# Designing a nanobody against a SiaC family protein

The target is a SiaC family regulatory phosphoprotein domain-containing protein from Eubacteriales.

Target sequence: MFDICIEKTKSSPQVSYDNELNVLNIEGESYPENAFKFYEPLFGWMDEYFKAEGRRLQVDIGLVYLNTSSIKCIMDMIYRLEQESCKGHNIAVNWYYDKRNRNIKECGIELQEDLESEMAFNIIEVQAQE

Starting nanobody, numbered sequentially: QVQLVESGGGLVQAGGSLRLSCAASGIPFKFYIMAWYRQDPGKQRALVARITQNGSTNYDDSVKGRFTISRDNAKNTVHLQMNSLKPEDTAVYYCNAGLLVFSLSYWGQGTQVTVSS

Predicted complex (target, then binder):
């Protein structure tokens, strides 16, 4: 199983997997020039991750901004996770948002409402102060 | 307002046991990583034990087999059972609640543990 570790930039989030915790973290802002190309390694990692039976994955998302093309990539990621959950993998998505960021809250709610499965998708308010 | 309140510290003889408790409020507790840290005078806080949302645990090598961390999501509490205590376990112990995203971390006020020879 190869690791995924994409460093945060001004326009793209950190994407990293913690093997000890079985947690995939996506944090930061997402408006890369080519969202499909940016997220393609993540989709490849997911394909490899779920080749083994009975995997467990927690996906923690702390995005503070997404442009339209990034939202579409996140929707595709969630769809792929739903398909893996239907195969019997234990998957939960935790969408964290700062209480002051109404746009990200609304985005998470819309993604949650669009789920076609019983996969856990939690929307969690935090107060992320420096 | 987030609050973490520790209890259960005190003075104990070497070889004895203590059970620390931490009550959390103001966070959705089950979605946080809970941990205990300890601090010697003049040093930085050091991780003692950590328990994830799903119950996975990690321990500092110096306490493995002697300390056990546990959580009760229904009561919003995390505990540290400390057995076979040694004088070098003497420290202020802090409860910590954190998330990997946002680099979020909340701390309690600490509770003193003193292990006498």
């Amino acid at each position: 199983m190869f690791d995924i570790c994409i460093e945060k930039t001004k326009s793209s989030p950190q994407v990293s997997y913690d093997n000890e915790l079985n947690v995939l973290n996506i944090e930061g802002e997402s408006y890369p020039e080519n969202a499909f190309k940016f997220y393609e390694p993540l989709f490849g990692w997911m394909d490899e991750y779920f080749k083994a039976e009975g995997r467990r994955l927690q996906v923690d998302i702390g995005l503070v901004y997404l442009n339209t093309s990034s939202i579409k990539c996140i929707m595709d990621m969630i769809y792929r996770l739903e398909q893996e959950s239907c195969k019997g993998h234990n998957i939960a998505v935790n969408w964290y948002y700062d209480k002051r960021n109404r746009n990200i809250k609304e985005c998470g709610i819309e993604l949650q409402e669009d789920l076609e499965s019983e996969m856990a998708f939690n929307i969690i308010e935090v107060q992320a102060q420096e | 307002q987030v609050q973490l309140v520790e209890s259960g510290g005190g003075l104990v003889q070497a070889g004895g046991s203590l059970r620390l408790s931490c009550a959390a409020s103001g966070i959705p507790f089950k979605f946080y990583i809970m941990a205990w840290y300890r601090q010697d005078p003049g040093k930085q806080r050091a991780l003692v034990a950590r328990i994830t949302q799903n119950g996975s645990t990690n321990y500092d090598d110096s306490v493995k087999g002697r300390f056990t961390i546990s959580r009760d999501n229904a009561k919003n509490t995390v505990h540290l059972q400390m057995n076979s205590l040694k004088p070098e376990d003497t420290a202020v112990y802090y409860c910590n609640a954190g998330l990997l995203v946002f680099s979020l971390s909340y701390w309690g006020q600490g509770t003193q543990v003193t292990v006498s020879s």

Every structure and every effect on binding described here comes from computation, not from measurement.

## CDR3 and the target's strands

Q: Do T52→D, L100→H and V101→Y make the starting nanobody, our first baseline, bind better?

A: No, predicted binding is far worse. In the baseline, T52 rests on target L21, L100 on target V23 and N25, and V101 on target E27, D60, G62 and Y96. The variant cannot be placed reliably, so crowding by the new rings is only a guess.

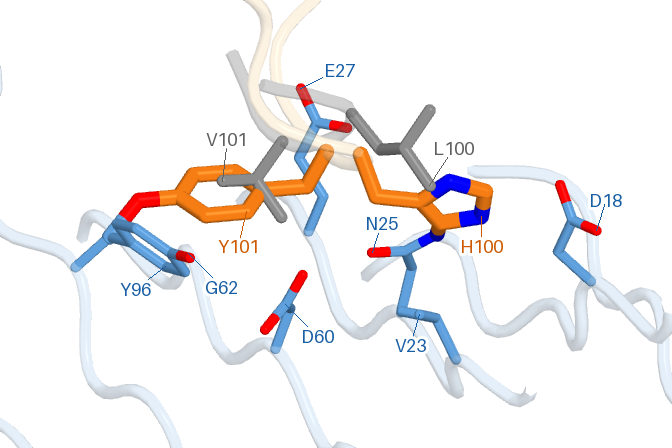
V101→Y and L100→H near target N25, D60 and Y96, with old side chains gray, new ones orange and target residues blue. The close-ups each come from a single predicted structure, whose polar contacts are dashed; the discussion ignores those that don't recur across predictions.

Q: Might the L99→V, S103→Y variant be expected to bind more poorly?

A: Yes, much poorer binding is expected, with no clear binding position. Binder L99 lies against target Y96, while S103 grazes target E27. Valine may fall short of the ring, or tyrosine may lack room.

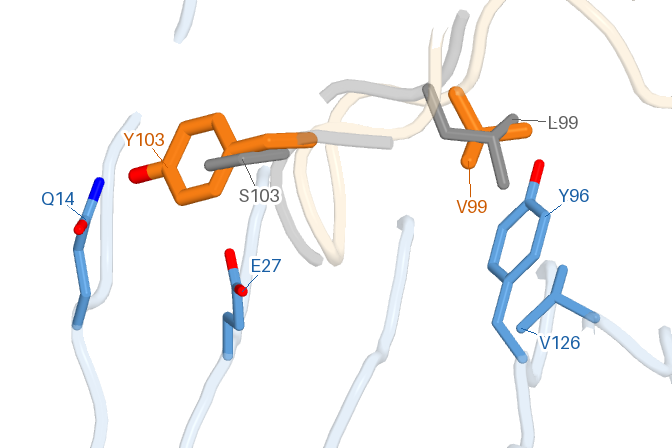
L99→V and S103→Y beside target E27 and Y96.

Q: What is your best estimate: do L99→G, L100→P and L104→A strengthen, weaken or preserve binding?

A: They weaken it greatly, by this estimate. The three leucines cover target Y96, V23, N25, V126 and A128. Removing so much nonpolar surface while altering backbone flexibility plausibly explains why no convincing complex emerges.

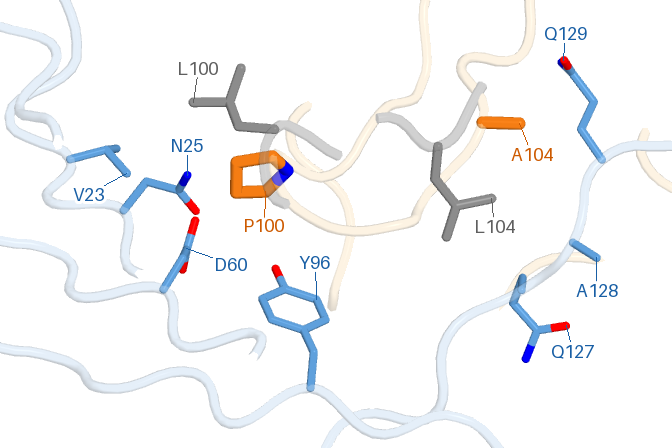
L100→P and L104→A with target V23, N25 and A128.

Q: What would you expect from G98→F, V101→A and L104→V?

A: Expect much weaker binding. Binder G98 has no lasting target contact, but a ring there could distort CDR3. The other mutations shorten side chains that meet target Y96 and V126. Without a dependable model of the complex, the cause stays open.

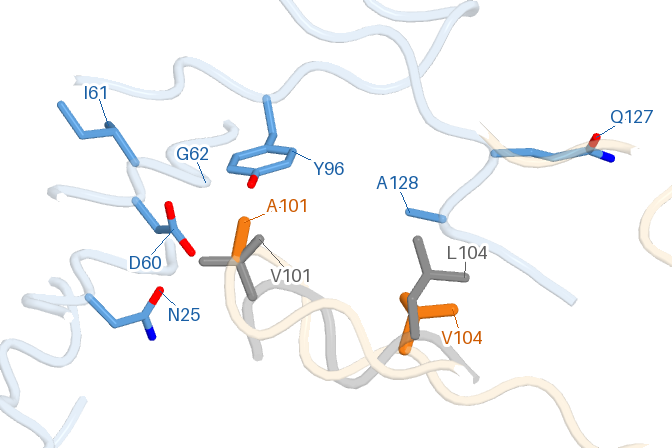
V101→A and L104→V near target D60, Y96 and A128.

## CDR1 alongside CDR3

Q: How would you rate Y32→W, S103→E and L104→H: helpful, harmful or neutral?

A: Harmful, the prediction says, and the docking is uncertain. Binder Y32 only brushes target V126. Glutamate at 103 may repel target E27, and histidine may suit nonpolar target V126 and A128 less well than leucine.

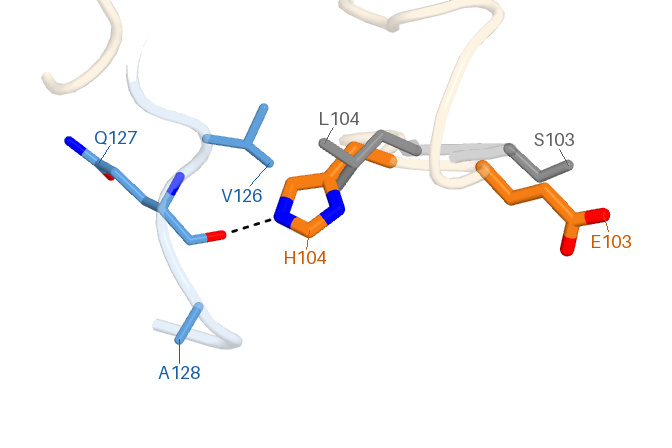
L104→H and S103→E with target V126, Q127 and A128.

Q: Does binding get worse or better with F31→R and Y106→R?

A: Far worse, most likely, with no settled orientation. Binder F31 lies on target N122 and I124 and hydrogen-bonds through its backbone to target Y96, while Y106 bonds to the backbone of target Q127. Charged arginines may be poor stand-ins for these rings.

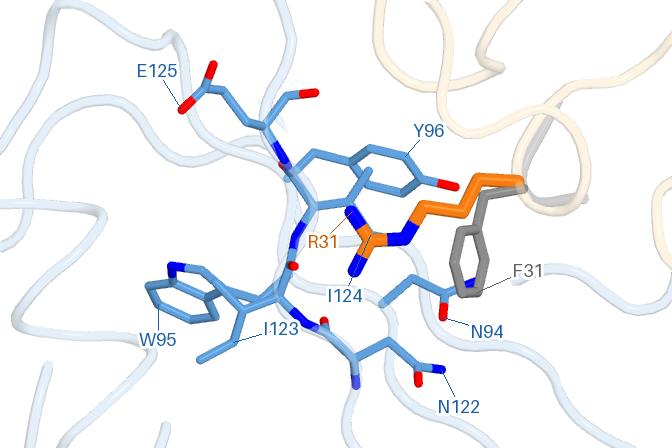
F31→R, overlaid on the baseline's pose, near target Y96, N122 and I124.

Q: Do Y32→M and L100→I make the nanobody bind better?

A: Yes, predicted binding goes up, and this becomes the baseline. M32 gives up a faint touch on target V126, and I100 keeps target N25 but leaves V23. Binder P28 now meets target I124, though the contacts do not clearly explain the gain.

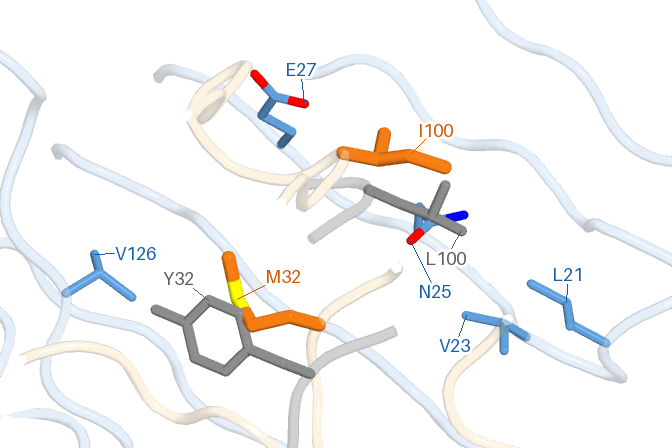
L100→I and Y32→M with target V23, N25 and V126.

Q: Might I100→R, V101→A and F102→M be expected to weaken binding?

A: No, binding should improve, and all three enter the baseline. R100 stays on target N25 and adds a hydrogen bond to target S16. A101 keeps target D60, trading G62 and Y96 for I61. M102 retains target G62, Y96 and V126, but loses V64, Y97 and a backbone bond to E27. Binder S103 bonds to that glutamate instead, and binder I33 and N58 reach target L21 and E20. Slimmer side chains at 101 and 102 may let the loop reseat.

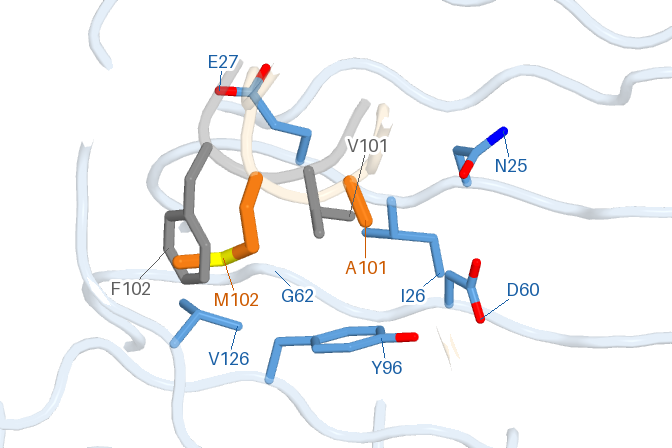
F102→M and V101→A against target D60, G62, Y96 and V126.

## CDR3 and its neighboring loops

Q: By your estimate, do N58→V, A101→P and S103→F strengthen, weaken or preserve binding?

A: They weaken it sharply, as computed. V58 still touches target E20 and P101 meets target D60 and Y96, but F103 merely leans on target E27, lacking serine's hydrogen-bonding hydroxyl. Binder R50 also loses its salt bridge to target D18, Q53 its bond to target N94, and I33 its contact with target L21.

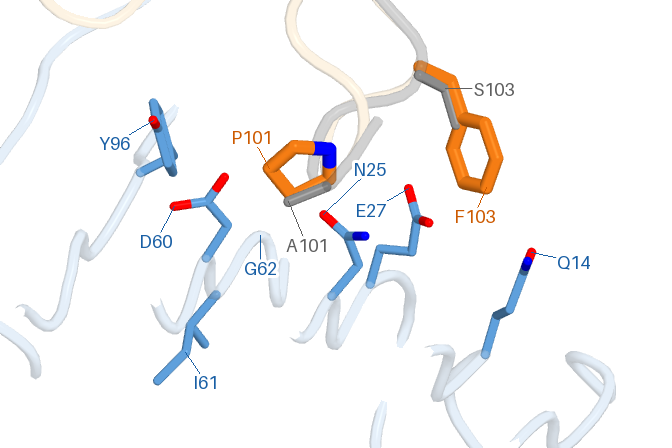
A101→P and S103→F near target E27, D60 and Y96.

Q: What would you expect if we applied K30→A, M102→L and S103→G?

A: Expect far weaker binding. Position 30 has no steady contact either way, and L102 meets the same target residues as methionine. Glycine forfeits the hydrogen bond to target E27, making it the likeliest cause, though this trial does not isolate it.

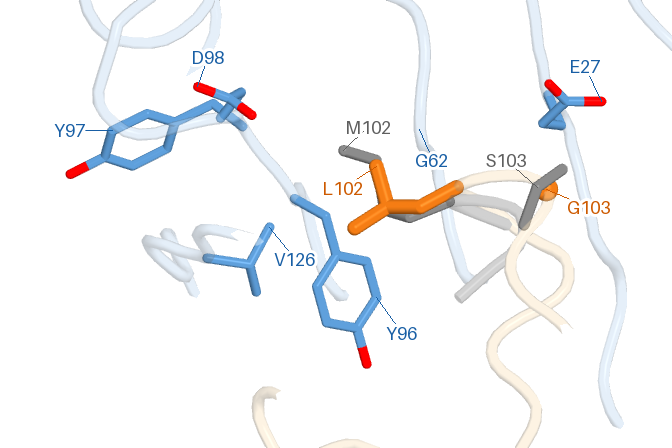
M102→L and S103→G with target E27, G62, Y96 and V126.

Q: Does the pair P28→Y and R100→H help, hurt or do neither?

A: It hurts predicted binding badly. H100 still touches target N25 but loses the bond to target S16, perhaps for lack of reach. Y28 keeps target I124 while exchanging V126 for E125, and binder F31 stops packing against target Y96.

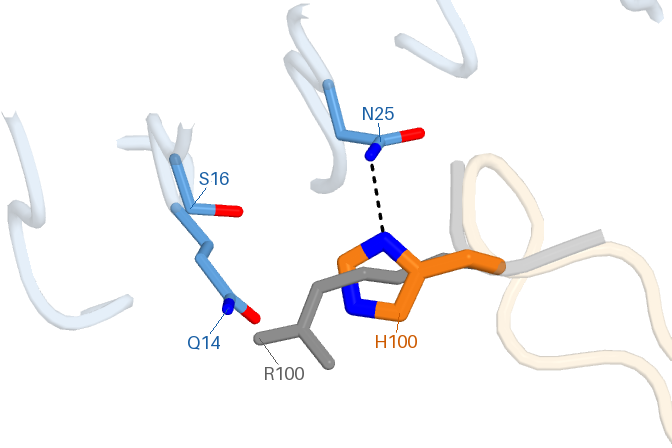
R100→H beside target Q14, S16 and N25.

Q: Can you tell whether binding gets worse or better with Q53→I and L99→D?

A: Much worse, most likely, and no trustworthy arrangement appears. Isoleucine cannot reproduce glutamine's side-chain hydrogen bonding, here to target N94. Aspartate would put a charge against target Y96, where burying it is probably costly.

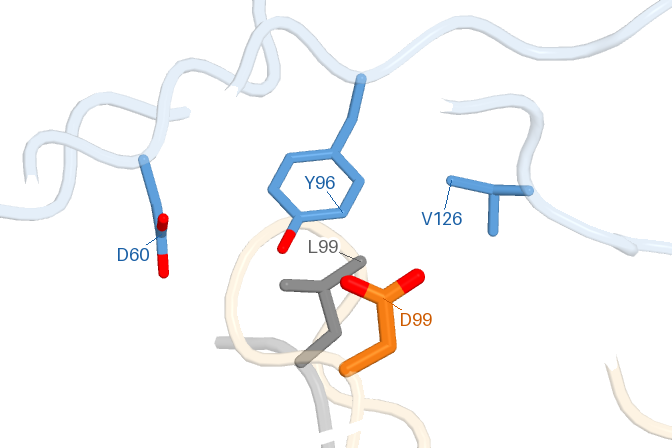
L99→D near target D60, Y96 and V126.

## CDR2, the loop at target L21 and the nearby strands

Q: Do S56→N and L104→I improve binding?

A: No, predicted binding stays about the same, so the baseline stands. Where serine skims target L21, N56 hydrogen-bonds to its backbone. I104 holds target V126 but lets go of A128. The effects may cancel, or both may be small.

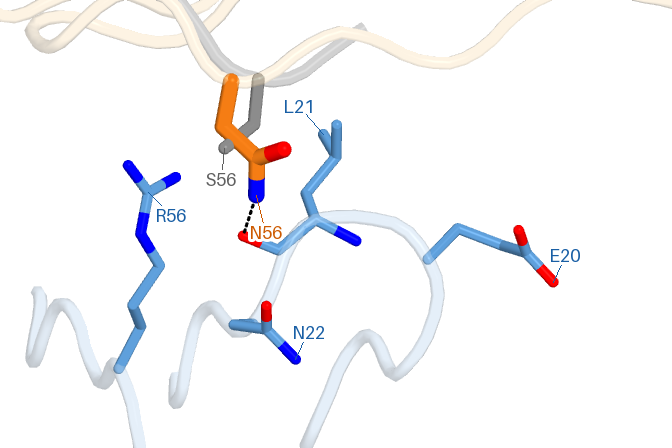
S56→N beside target E20, L21 and R56.

Q: Might the T52→N, N58→Y, M102→V variant bind more poorly?

A: No, it is expected to bind better and becomes the baseline. N52 keeps target L21 while its amide offers a new hydrogen bond to target Q58. Y58 stays against target E20, which gains a salt bridge from binder R50. V102 keeps target Y96 and V126 without G62. The CDR2 gains may outweigh losses in CDR1, where P28 leaves target I124 and V126 and F31 drops its backbone bond to target Y96.

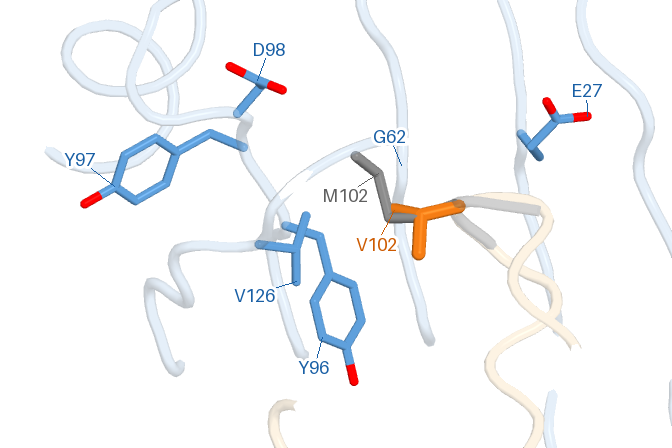
M102→V among target G62, Y96 and V126.

Q: Would you estimate that S56→N, L99→Y and R100→Y strengthen, weaken or preserve binding?

A: They weaken it severely, by this estimate, leaving no credible placement. In the baseline, S56 bonds to target R56, R100 bonds to target S16, and L99 sits on target Y96. Since S56→N is tolerated in an earlier background, the bulky tyrosines are the stronger suspects.

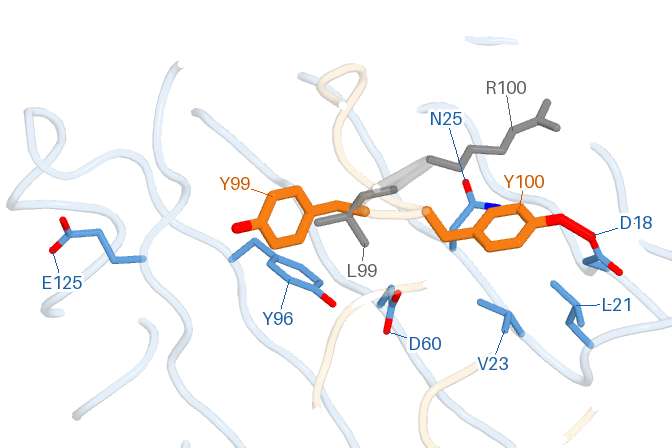
R100→Y and L99→Y near target N25, D60 and Y96.

Q: What would you expect of F31→V with R50→Q?

A: Expect a large drop in binding. Neutral Q50 loses arginine's salt bridges to target D18 and E20 and its contact with L21, probably the main cost. Position 31 shifts from target I124 to Y96, and binder N52 and Q53 release target Q58. New contacts from binder P28, L104 and Y106 do not compensate.

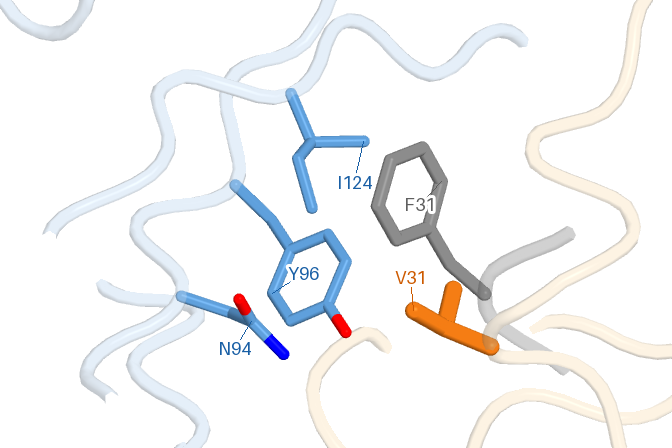
F31→V with target N94, Y96 and I124.

Q: Rate S103→G with L104→D: helpful, harmful or neutral?

A: Very harmful, as modelled, with no well-defined complex. Glycine again removes the hydroxyl that serves target E27. Aspartate replaces a leucine now resting on target Q129, and its charge may be unwelcome on this rather acidic face.

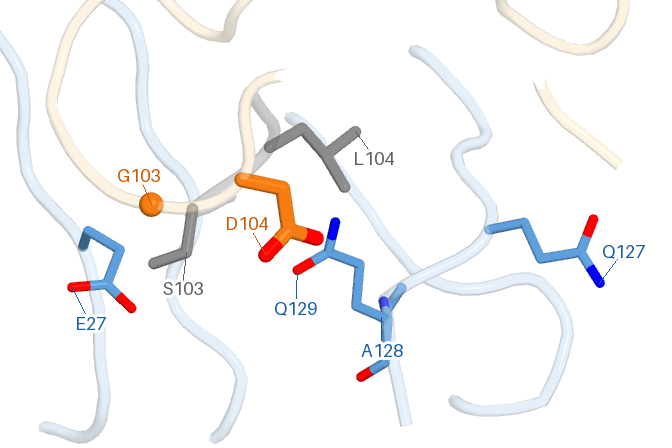
L104→D and S103→G, overlaid on the baseline's pose, near target E27 and Q129.

Q: Is binding worse or better with S56→K, T57→F and Y58→M?

A: Worse, most likely. K56 loses the bond to target R56, perhaps through charge repulsion, and lies on target L21. F57 makes only glancing contact, and M58 stays on target E20. Binder N52 switches its bond from target Q58 to the backbone of target L21.

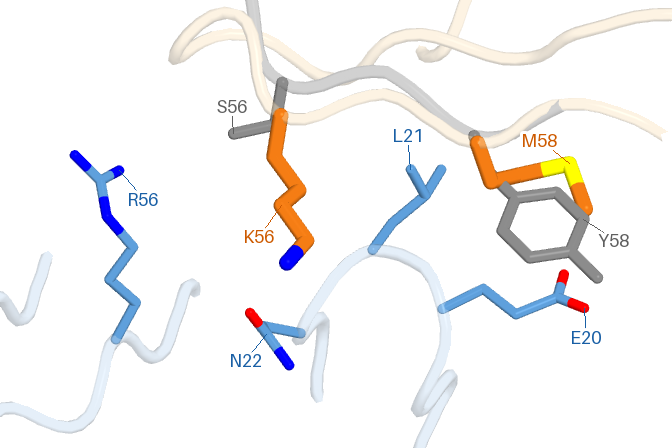
S56→K and Y58→M beside target E20, L21 and R56.

## The whole interface

The best design carries Y32→M, T52→N, N58→Y, L100→R, V101→A and F102→V. It is predicted to bind far better than the start, with a confidently modelled interface.

Its sequence: QVQLVESGGGLVQAGGSLRLSCAASGIPFKFMIMAWYRQDPGKQRALVARINQNGSTYYDDSVKGRFTISRDNAKNTVHLQMNSLKPEDTAVYYCNAGLRAVSLSYWGQGTQVTVSS

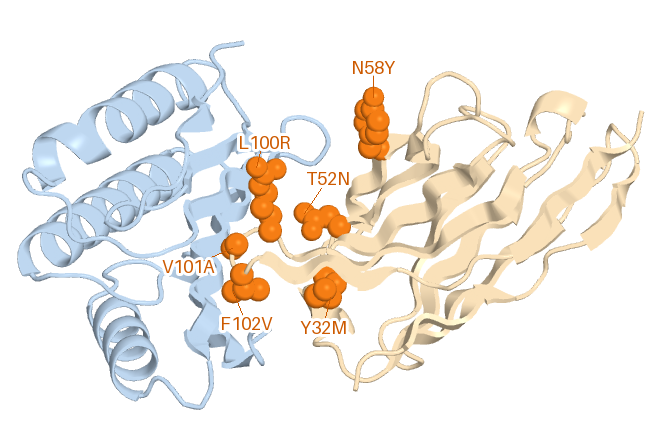
The final complex, with the target pale blue, the binder pale orange and side chains that differ from the start as orange spheres.

Because every trial combines mutations, preferences at single positions are inferences. In CDR3, the predictions favor modest nonpolar side chains around target Y96: leucine at 99, alanine at 101 and valine at 102. Alanine at 101 appears in both a loss and a gain, so its companions matter. Polar anchors flank this patch, with long R100 reaching target S16 and small S103 bonding to target E27. Leucine or isoleucine suits 104.

In CDR2, they favor positive R50 opposite target D18 and E20, uncharged hydrogen-bonding groups at 52 and 56 for target Q58 and R56, and Y58 against target E20. In CDR1, nonpolar F31 and I33 cover target I124 and L21.

The predictions argue against replacing binder L99, S103 or R50, putting rings at 100 or 101, adding acidic residues to CDR3, or setting a positive charge beside target R56.